Designing a minibinder against an Acetomicrobium DUF4351 protein

Our target was a DUF4351 domain-containing protein from Acetomicrobium, or possibly one domain of it: MPEFKYALIDLSLFSDEEIRQKAKGNAFLAASLELMKYVPRQDASSIMGVTDIILLPERDKLTLFWYMIYALDVEEETVWEIVKKLGGEEVMPSLAEKLIKRGKMEGKQTTLIKQLRRKFGLTHWEKEKIRSINDEAKLDAAAEAILDAESKSEVLKMLD

Our starting point was this 64-residue minibinder: DPWFILIYLAVQSIIENGDITPEMEELYERFEEAAEEYERDGRRDDIDQAELLSLLAQMILEAR

Backbone model:
């Protein structure tokens, strides 16, 4: 299908001052826009300057820091340094809890991949499908199904 | 998806900040359609994210 041509615009076209002016004193909006500008570029030093976060309520901080953790490809220690610098100490226990849950999910994915590979064999594409599942109930169902499954497709169906 | 949650909240904040012009209303409708498609199929490739970001940037330009 022919695609209508359009200019790709990103947030790097805006200065931090322009972002703050457009946010009209909404610190959460200003911080959100600044993070969406800097996080894709992995620009940790610019992220440390997003001081609008410091005075935000706990829930808003959690939202913004979790986006950082989700999208930054840096050492976990560096992420915690950023969180601490931006006034995030009060939400660190909640962030740690989210990281533990994510690690548990990754562990379930890894175990399922190993079991499926040993019992039936597993393609790279099927491995990536399992890696994309973030639903604990689906992963648990597949782990139980593999015990009685006669085919790989019976197990993979539980992930749909 | 923390990225999607953030961009959606940012768009909602822009809409709530002021009066909606006809141009802003059109951009918001396009954003909602693109966001629905992004979420429906679970696609999270760079092209789909770039489209949502482009719409957000256009809404920022249109914001008074």
């Amino acid at each position: 299908m022919p695609e209508f041509k359009y200019a790709l615009i990103d947030l790097s076209l805006f200065s931090d001052e322009e972002i703050r002016q457009k946010a009209k004193g909404n610190a959460f909006l200003a911080a959100s826009l600044e993070l969406m500008k800097y996080v894709p570029r992995q620009d940790a030093s610019s992220i440390m300057g997003v001081t609008d976060i410091i005075l935000l309520p706990e829930r808003d901080k959690l939202t913004l820091f979790w986006y950082m953790i989700y999208a930054l490809d840096v050492e976990e220690e560096t992420v915690w340094e950023i969180v601490k610098k931006l006034g995030g100490e009060e939400v660190m226990p909640s962030l740690a809890e989210k990281l533990i849950k994510r690690g548990k999910m990754e562990g379930k994915q890894t175990t399922l991949i190993k079991q499926l590979r040993r019992k039936f064999g597993l393609t790279h594409w099927e491995k990536e499908k399992i890696r994309s599942i973030n639903d604990e109930a689906k992963l648990d169902a597949a782990a139980e199904a593999i015990l009685d499954a006669e085919s790989k497709s019976e197990v993979l169906k539980m992930l749909d | 998806d923390p990225w999607f949650i953030l961009i959606y909240l940012a768009v909602q904040s822009i809409i709530e900040n002021g009066d909606i012009t006809p141009e802003m209303e059109e951009l918001y409708e396009r954003f909602e359609e693109a966001a629905e498609e992004y979420e429906r199929d679970g696609r999270r490739d760079d092209i789909d994210q770039a489209e949502l970001l482009s719409l957000l940037a256009q809404m920022i330009l249109e914001a008074r």

The site was largely helical and hydrophobic. The binder's N-terminus and helix 1 lay against target F28, L29, S32, M36, L64, W66, Y67 and Y70. Helix 3 reached target L8, I9, F14, K22, L33 and M36, and a target loop carrying K24 and N26 offered a polar edge.

Every structure and outcome here was predicted by a model, and none was tested experimentally. All substitutions were in the binder, each made on the running best.

1. We began with E51I, at a helix 3 glutamate that only grazed target Y6. The variant gave a large loss in predicted affinity. It could not be placed confidently on the target, and such a faint original contact did not explain why.

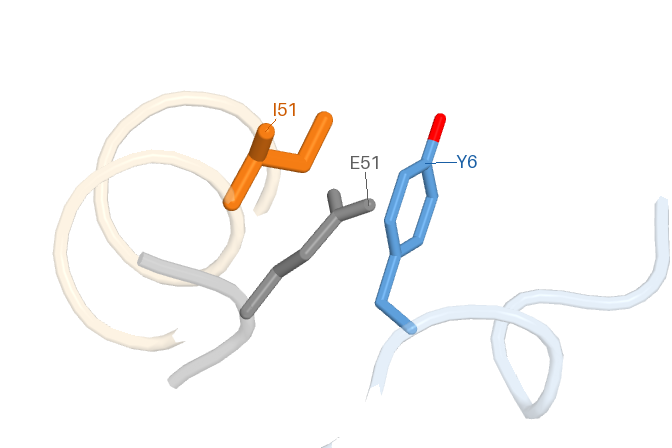
E51I is shown beside target Y6, with the old side chain gray, the new one orange and the target blue. Here and below, any dashes link polar atoms that lie close in one sampled model; the text follows the consensus of the predictions, so the two can differ.

2. Next came S13D, S54G and I60V. Binder S13 had touched target L29, S54 target L8, and I60 target F14, K22 and L33. Against the running best, this variant was predicted to bind far more weakly. No reliable pose emerged. A charge beside leucine, a glycine within a helix or a smaller hydrophobic side chain could each have been responsible.

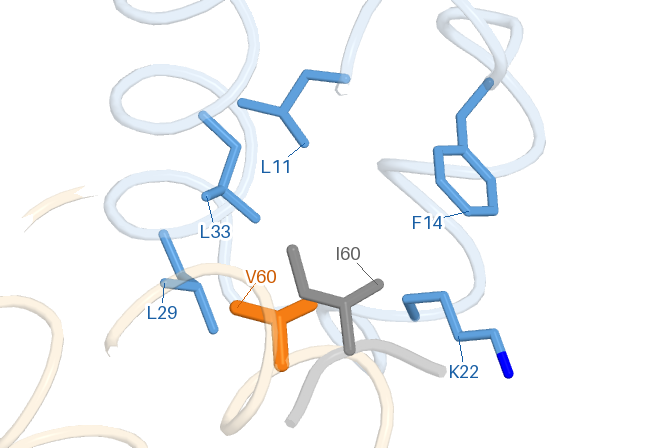
I60V is shown among target L11, F14, K22, L29 and L33.

3. S54N changed only the serine resting on target L8. The outcome was a large predicted gain in binding, and this became the running best. N54 still touched L8, while binder N17 gained a hydrogen bond to target N26, binder L53 reached target I9 and D10, and binder A57 left target I9. The benefit may have come from the binder settling differently across the site.

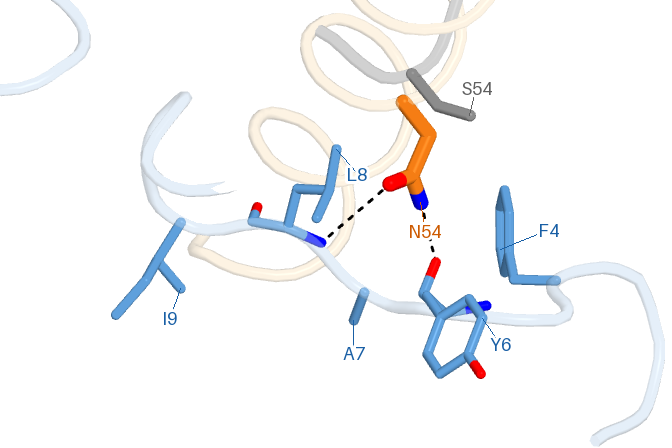
S54N is shown with target F4, Y6, A7, L8 and I9.

4. N17D replaced a helix 1 asparagine that hydrogen-bonded to target N26 and the backbone of target A23. Predicted affinity fell. Aspartate kept only the N26 bond, probably because it lacks the amide's hydrogen-bond donor, and binder L53 lost target D10 and L11.

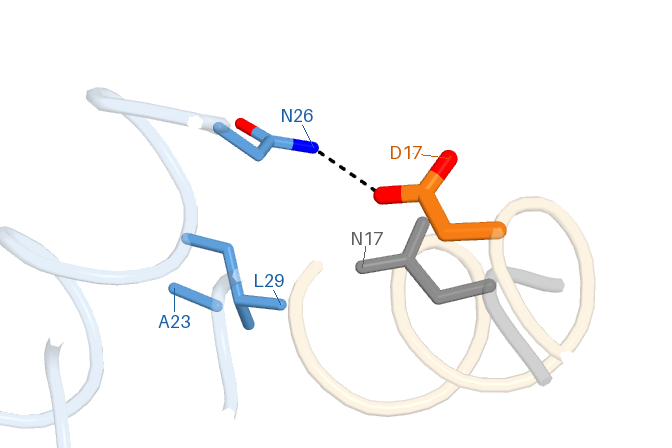
N17D is shown with target A23, N26 and L29.

5. L6V shortened a helix 1 leucine nestled among target S32, M36, L64 and Y67. Variant and running best were predicted to bind about equally, so leucine stayed. Valine reached the same partners, which suggested some latitude in size, although binder L53 lost target D10 and L11.

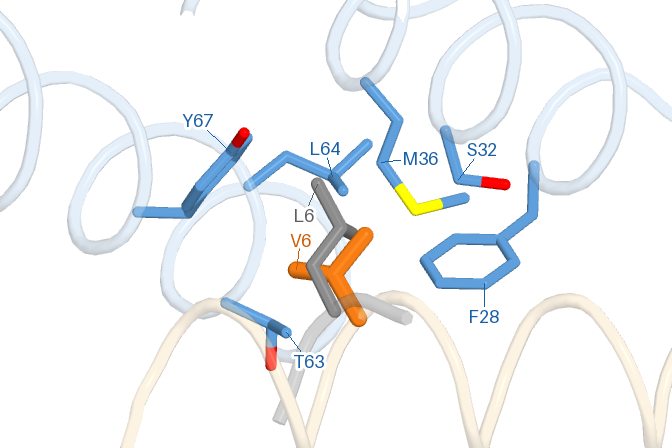
L6V is shown among target S32, M36, L64 and Y67.

6. S13D, I60Y and R64H came together. Binder S13 had touched target L29, I60 had sat among target L11, F14, K22 and L33, and the R64 backbone had hydrogen-bonded to target K24. The outcome was a large loss of predicted binding. There was no trustworthy pose; tyrosine may have crowded its pocket, but the substitutions could not be separated.

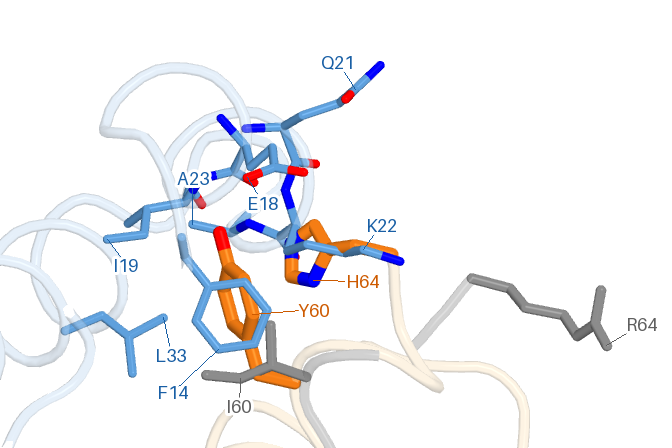
I60Y and R64H are laid onto the earlier design's pose, near target F14, K22, A23 and L33.

7. A50F, L53K and I60Y all fell on helix 3. Binder A50 had touched target A7, L53 had lain along target L8 through L11, and I60 had occupied the pocket beside target F14. Predicted affinity dropped sharply. The complex could not be modelled with confidence, perhaps because of the added aromatic bulk or a charge against a mostly nonpolar stretch.

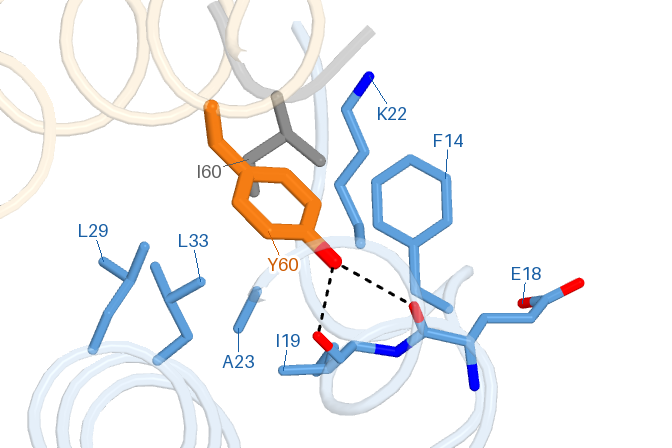
I60Y is shown with target F14, K22, L29 and L33.

8. L61A trimmed a helix 3 leucine that leaned on target F14. So, variant versus running best: predicted binding was about the same, and leucine remained. Alanine gave up F14, but its backbone hydrogen-bonded to target K22. The larger side chain appeared dispensable.

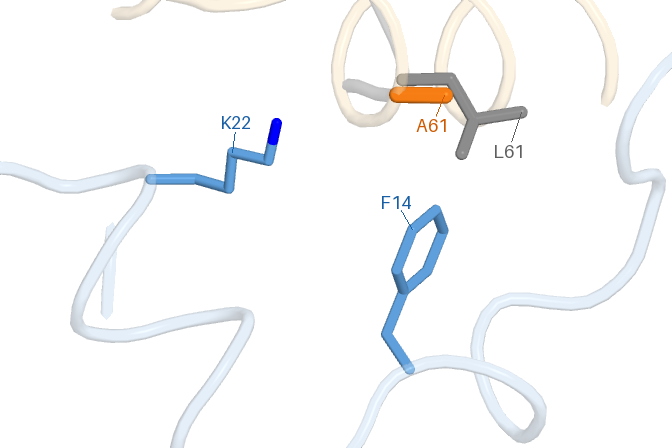
L61A is shown beside target F14 and K22.

9. Then came S13N, N17V and I60L. Binder S13 had touched target L29, N17 had bonded to target A23 and N26, and I60 had contacted target L11, F14, K22 and L33. The outcome was a predicted gain in binding, and all three joined S54N in the running best. N13 kept target L29 and now hydrogen-bonded to target N26, against which V17 rested. L60 retained target F14, K22 and L33. Moving the amide one helical turn may have helped, though no substitution could be credited alone.

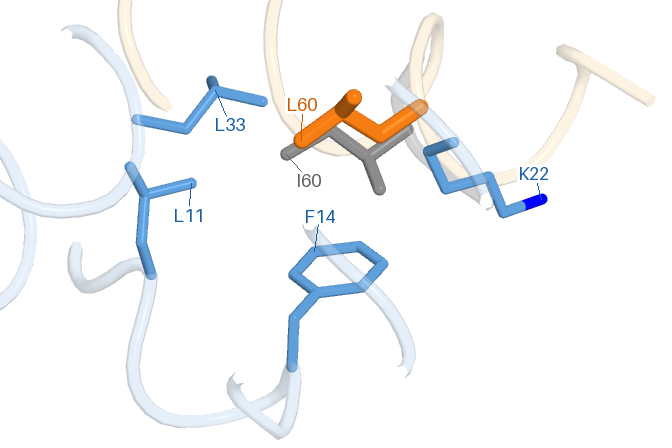
I60L is shown among target L11, F14, K22 and L33.

10. W3Y, A10I and I47F followed. Binder W3 had rested on target Y67, while A10 had brushed target L29, S32 and M36, and I47 target F4. The variant showed a large loss in computed affinity. Y3 kept target Y67 and added P40, I10 pressed on target S32, and F47 found no lasting partner. Binder V17 lost target N26 and binder L56 lost target L11, so bulk at position 10 may have shifted the fit.

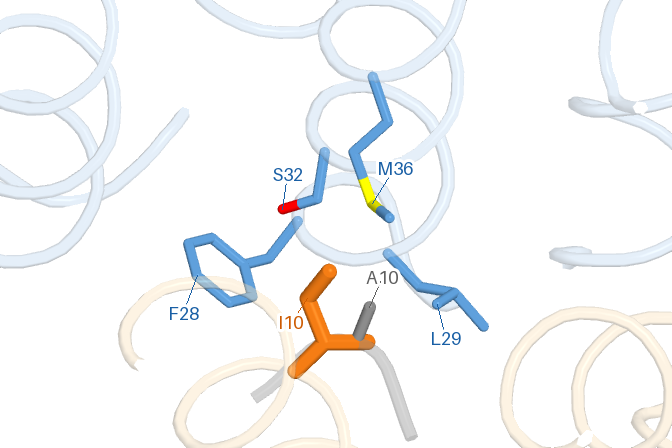
A10I is shown facing target F28, L29, S32 and M36.

11. L53A shortened a helix 3 leucine that by now had no consistent target contact. It was expected to bind about as well as the running best and was not kept. Alanine touched target I9, and the long side chain seemed unnecessary.

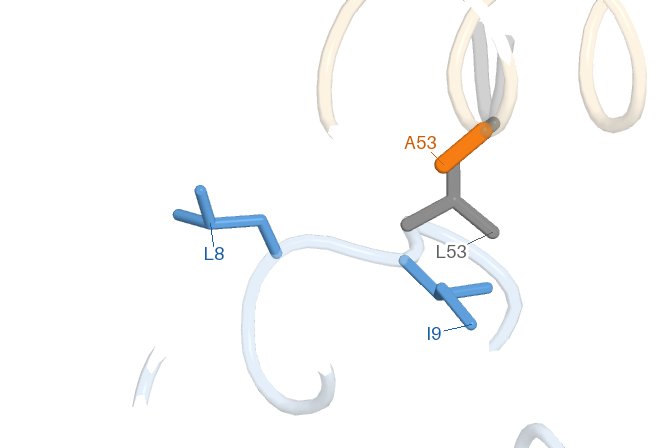
L53A is shown beside target L8 and I9.

12. W3F, L9G and I47E changed residues that had, respectively, rested on target Y67, rested on target F28 and skimmed target F4. The outcome was no real change in predicted binding, and none was retained. F3 kept Y67, while G9 and E47 had no stable partners. Binder I14 and V17 lost contacts too, but new hydrogen bonds from binder N54 to the target backbone at Y6 and I9 may have compensated.

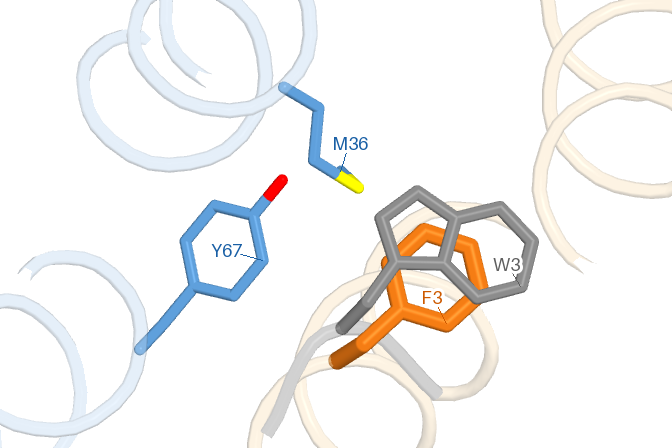
W3F is shown with target M36 and Y67.

13. L61R replaced a leucine that touched target F14 and bonded through its backbone to target K22. Predicted affinity was roughly level, and the running best stood. Arginine preserved both contacts, plausibly because its long aliphatic stem could stand in for leucine.

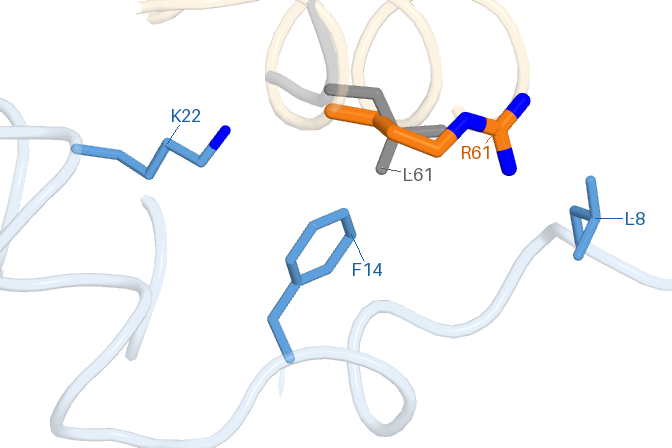
L61R is shown with target L8, F14 and K22.

14. P2R, G18T and A50L were combined. Binder P2 had nestled against target W66, Y67 and Y70, while G18 had grazed target K24, and A50 target F4. Compared with the running best, the variant was predicted to bind much more weakly. It had no dependable pose. Swapping compact proline for a long, charged residue at the aromatic patch was one possible cause.

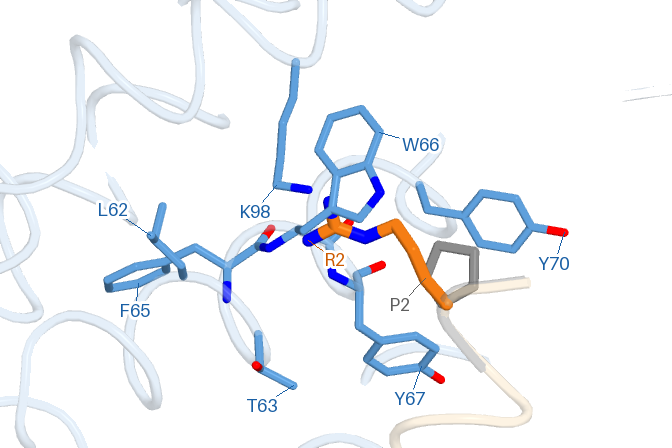
P2R is laid onto the earlier design's pose, near target W66, Y67 and Y70.

15. R64K changed the C-terminal arginine, which lightly touched target K24. The outcome was essentially unchanged predicted binding, so arginine stayed. Lysine kept the positive charge, and its backbone hydrogen bond to target K24 apparently added little.

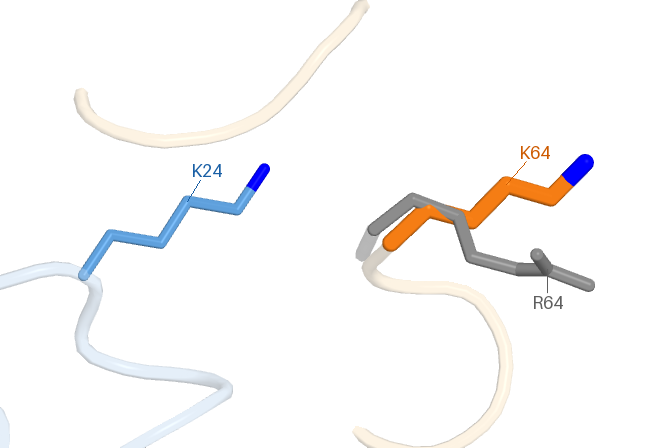
R64K is shown beside target K24.

16. A10V, D46R and L60Q came next. Binder A10 had skimmed target L29, S32 and M36, and D46 target F4, while L60 had lodged against target F14, K22 and L33. Predicted affinity fell steeply. No convincing pose was found. A polar amide in the hydrophobic pocket was a plausible cause, as was crowding at position 10.

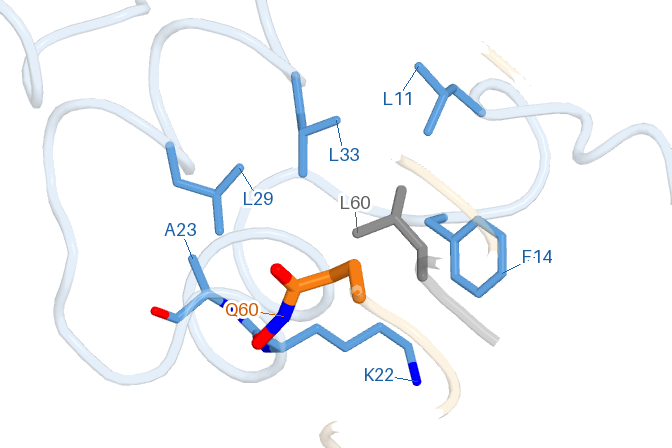
L60Q is shown among target L11, F14, K22 and L33.

17. R43E reversed the charge of a loop residue with no regular target partner. Variant and running best were predicted to bind alike, and arginine was kept. Glutamate also made no lasting contact, which probably explained the indifference.

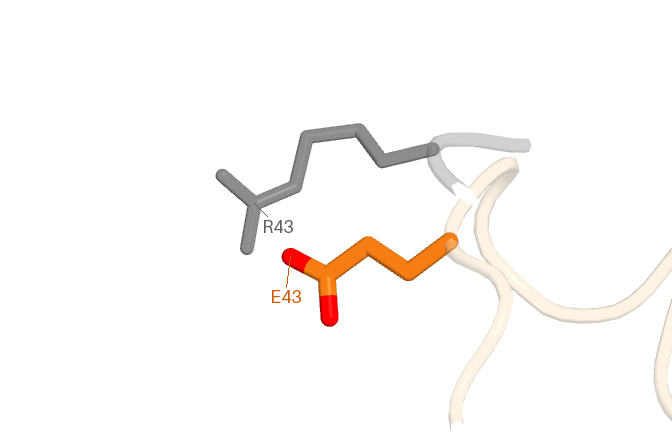
R43E is shown with the old binder laid onto the new pose and no target residue close enough to draw.

18. L60A cut back the leucine lying against target F14, K22 and L33. The outcome was a large loss of predicted binding. The binder could no longer be placed with confidence. Because this substitution came alone, it pointed to the side chain at position 60 as a hydrophobic anchor.

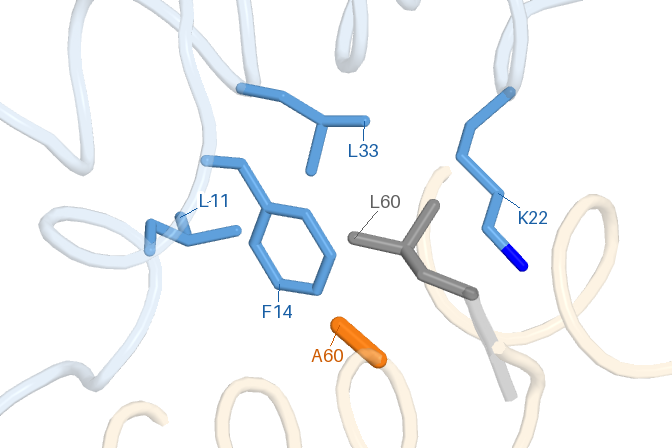
L60A is shown among target L11, F14, K22 and L33.

The overall best was variant 9, carrying S13N, N17V, S54N and I60L: DPWFILIYLAVQNIIEVGDITPEMEELYERFEEAAEEYERDGRRDDIDQAELLNLLAQMLLEAR

Its interface was modelled with confidence, and it was predicted to bind far better than the start.

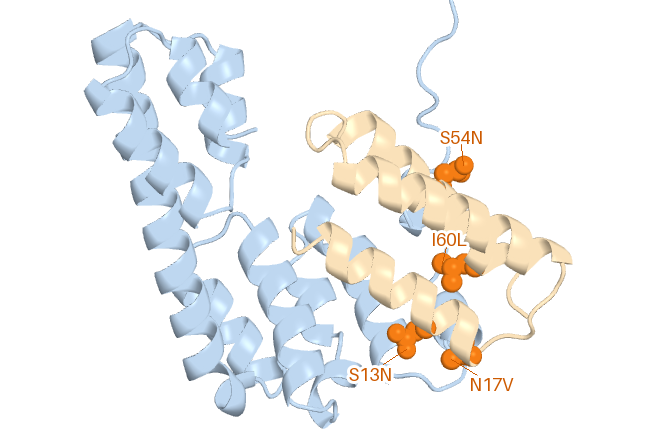
The final complex is shown with the target pale blue, the binder pale orange and the side chains that differ from the start as orange spheres.

So what did this target want? The predictions favored a substantial aliphatic side chain at binder position 60, leucine or isoleucine, against target F14, K22 and L33, with binder L56 alongside. At the other end, the best design set P2 and an aromatic residue 3 against target Y67, and a hydrophobic residue 6 against target M36 and L64. The predictions also favored N13 with V17 beside target N26, and asparagine at binder position 54, although it was not among the final design's main contacts. Binder positions 43, 61 and 64 tolerated the changes tried, as 53 did alanine.

The clearest things to avoid were L60A, E51I and, less severely, N17D, each predicted to weaken binding on its own. The predictions also disfavored variants with valine, tyrosine or glutamine at 60, aspartate at 13, larger residues at 10 or 50, or arginine at 2, but those always came with other substitutions, so their individual costs remained uncertain.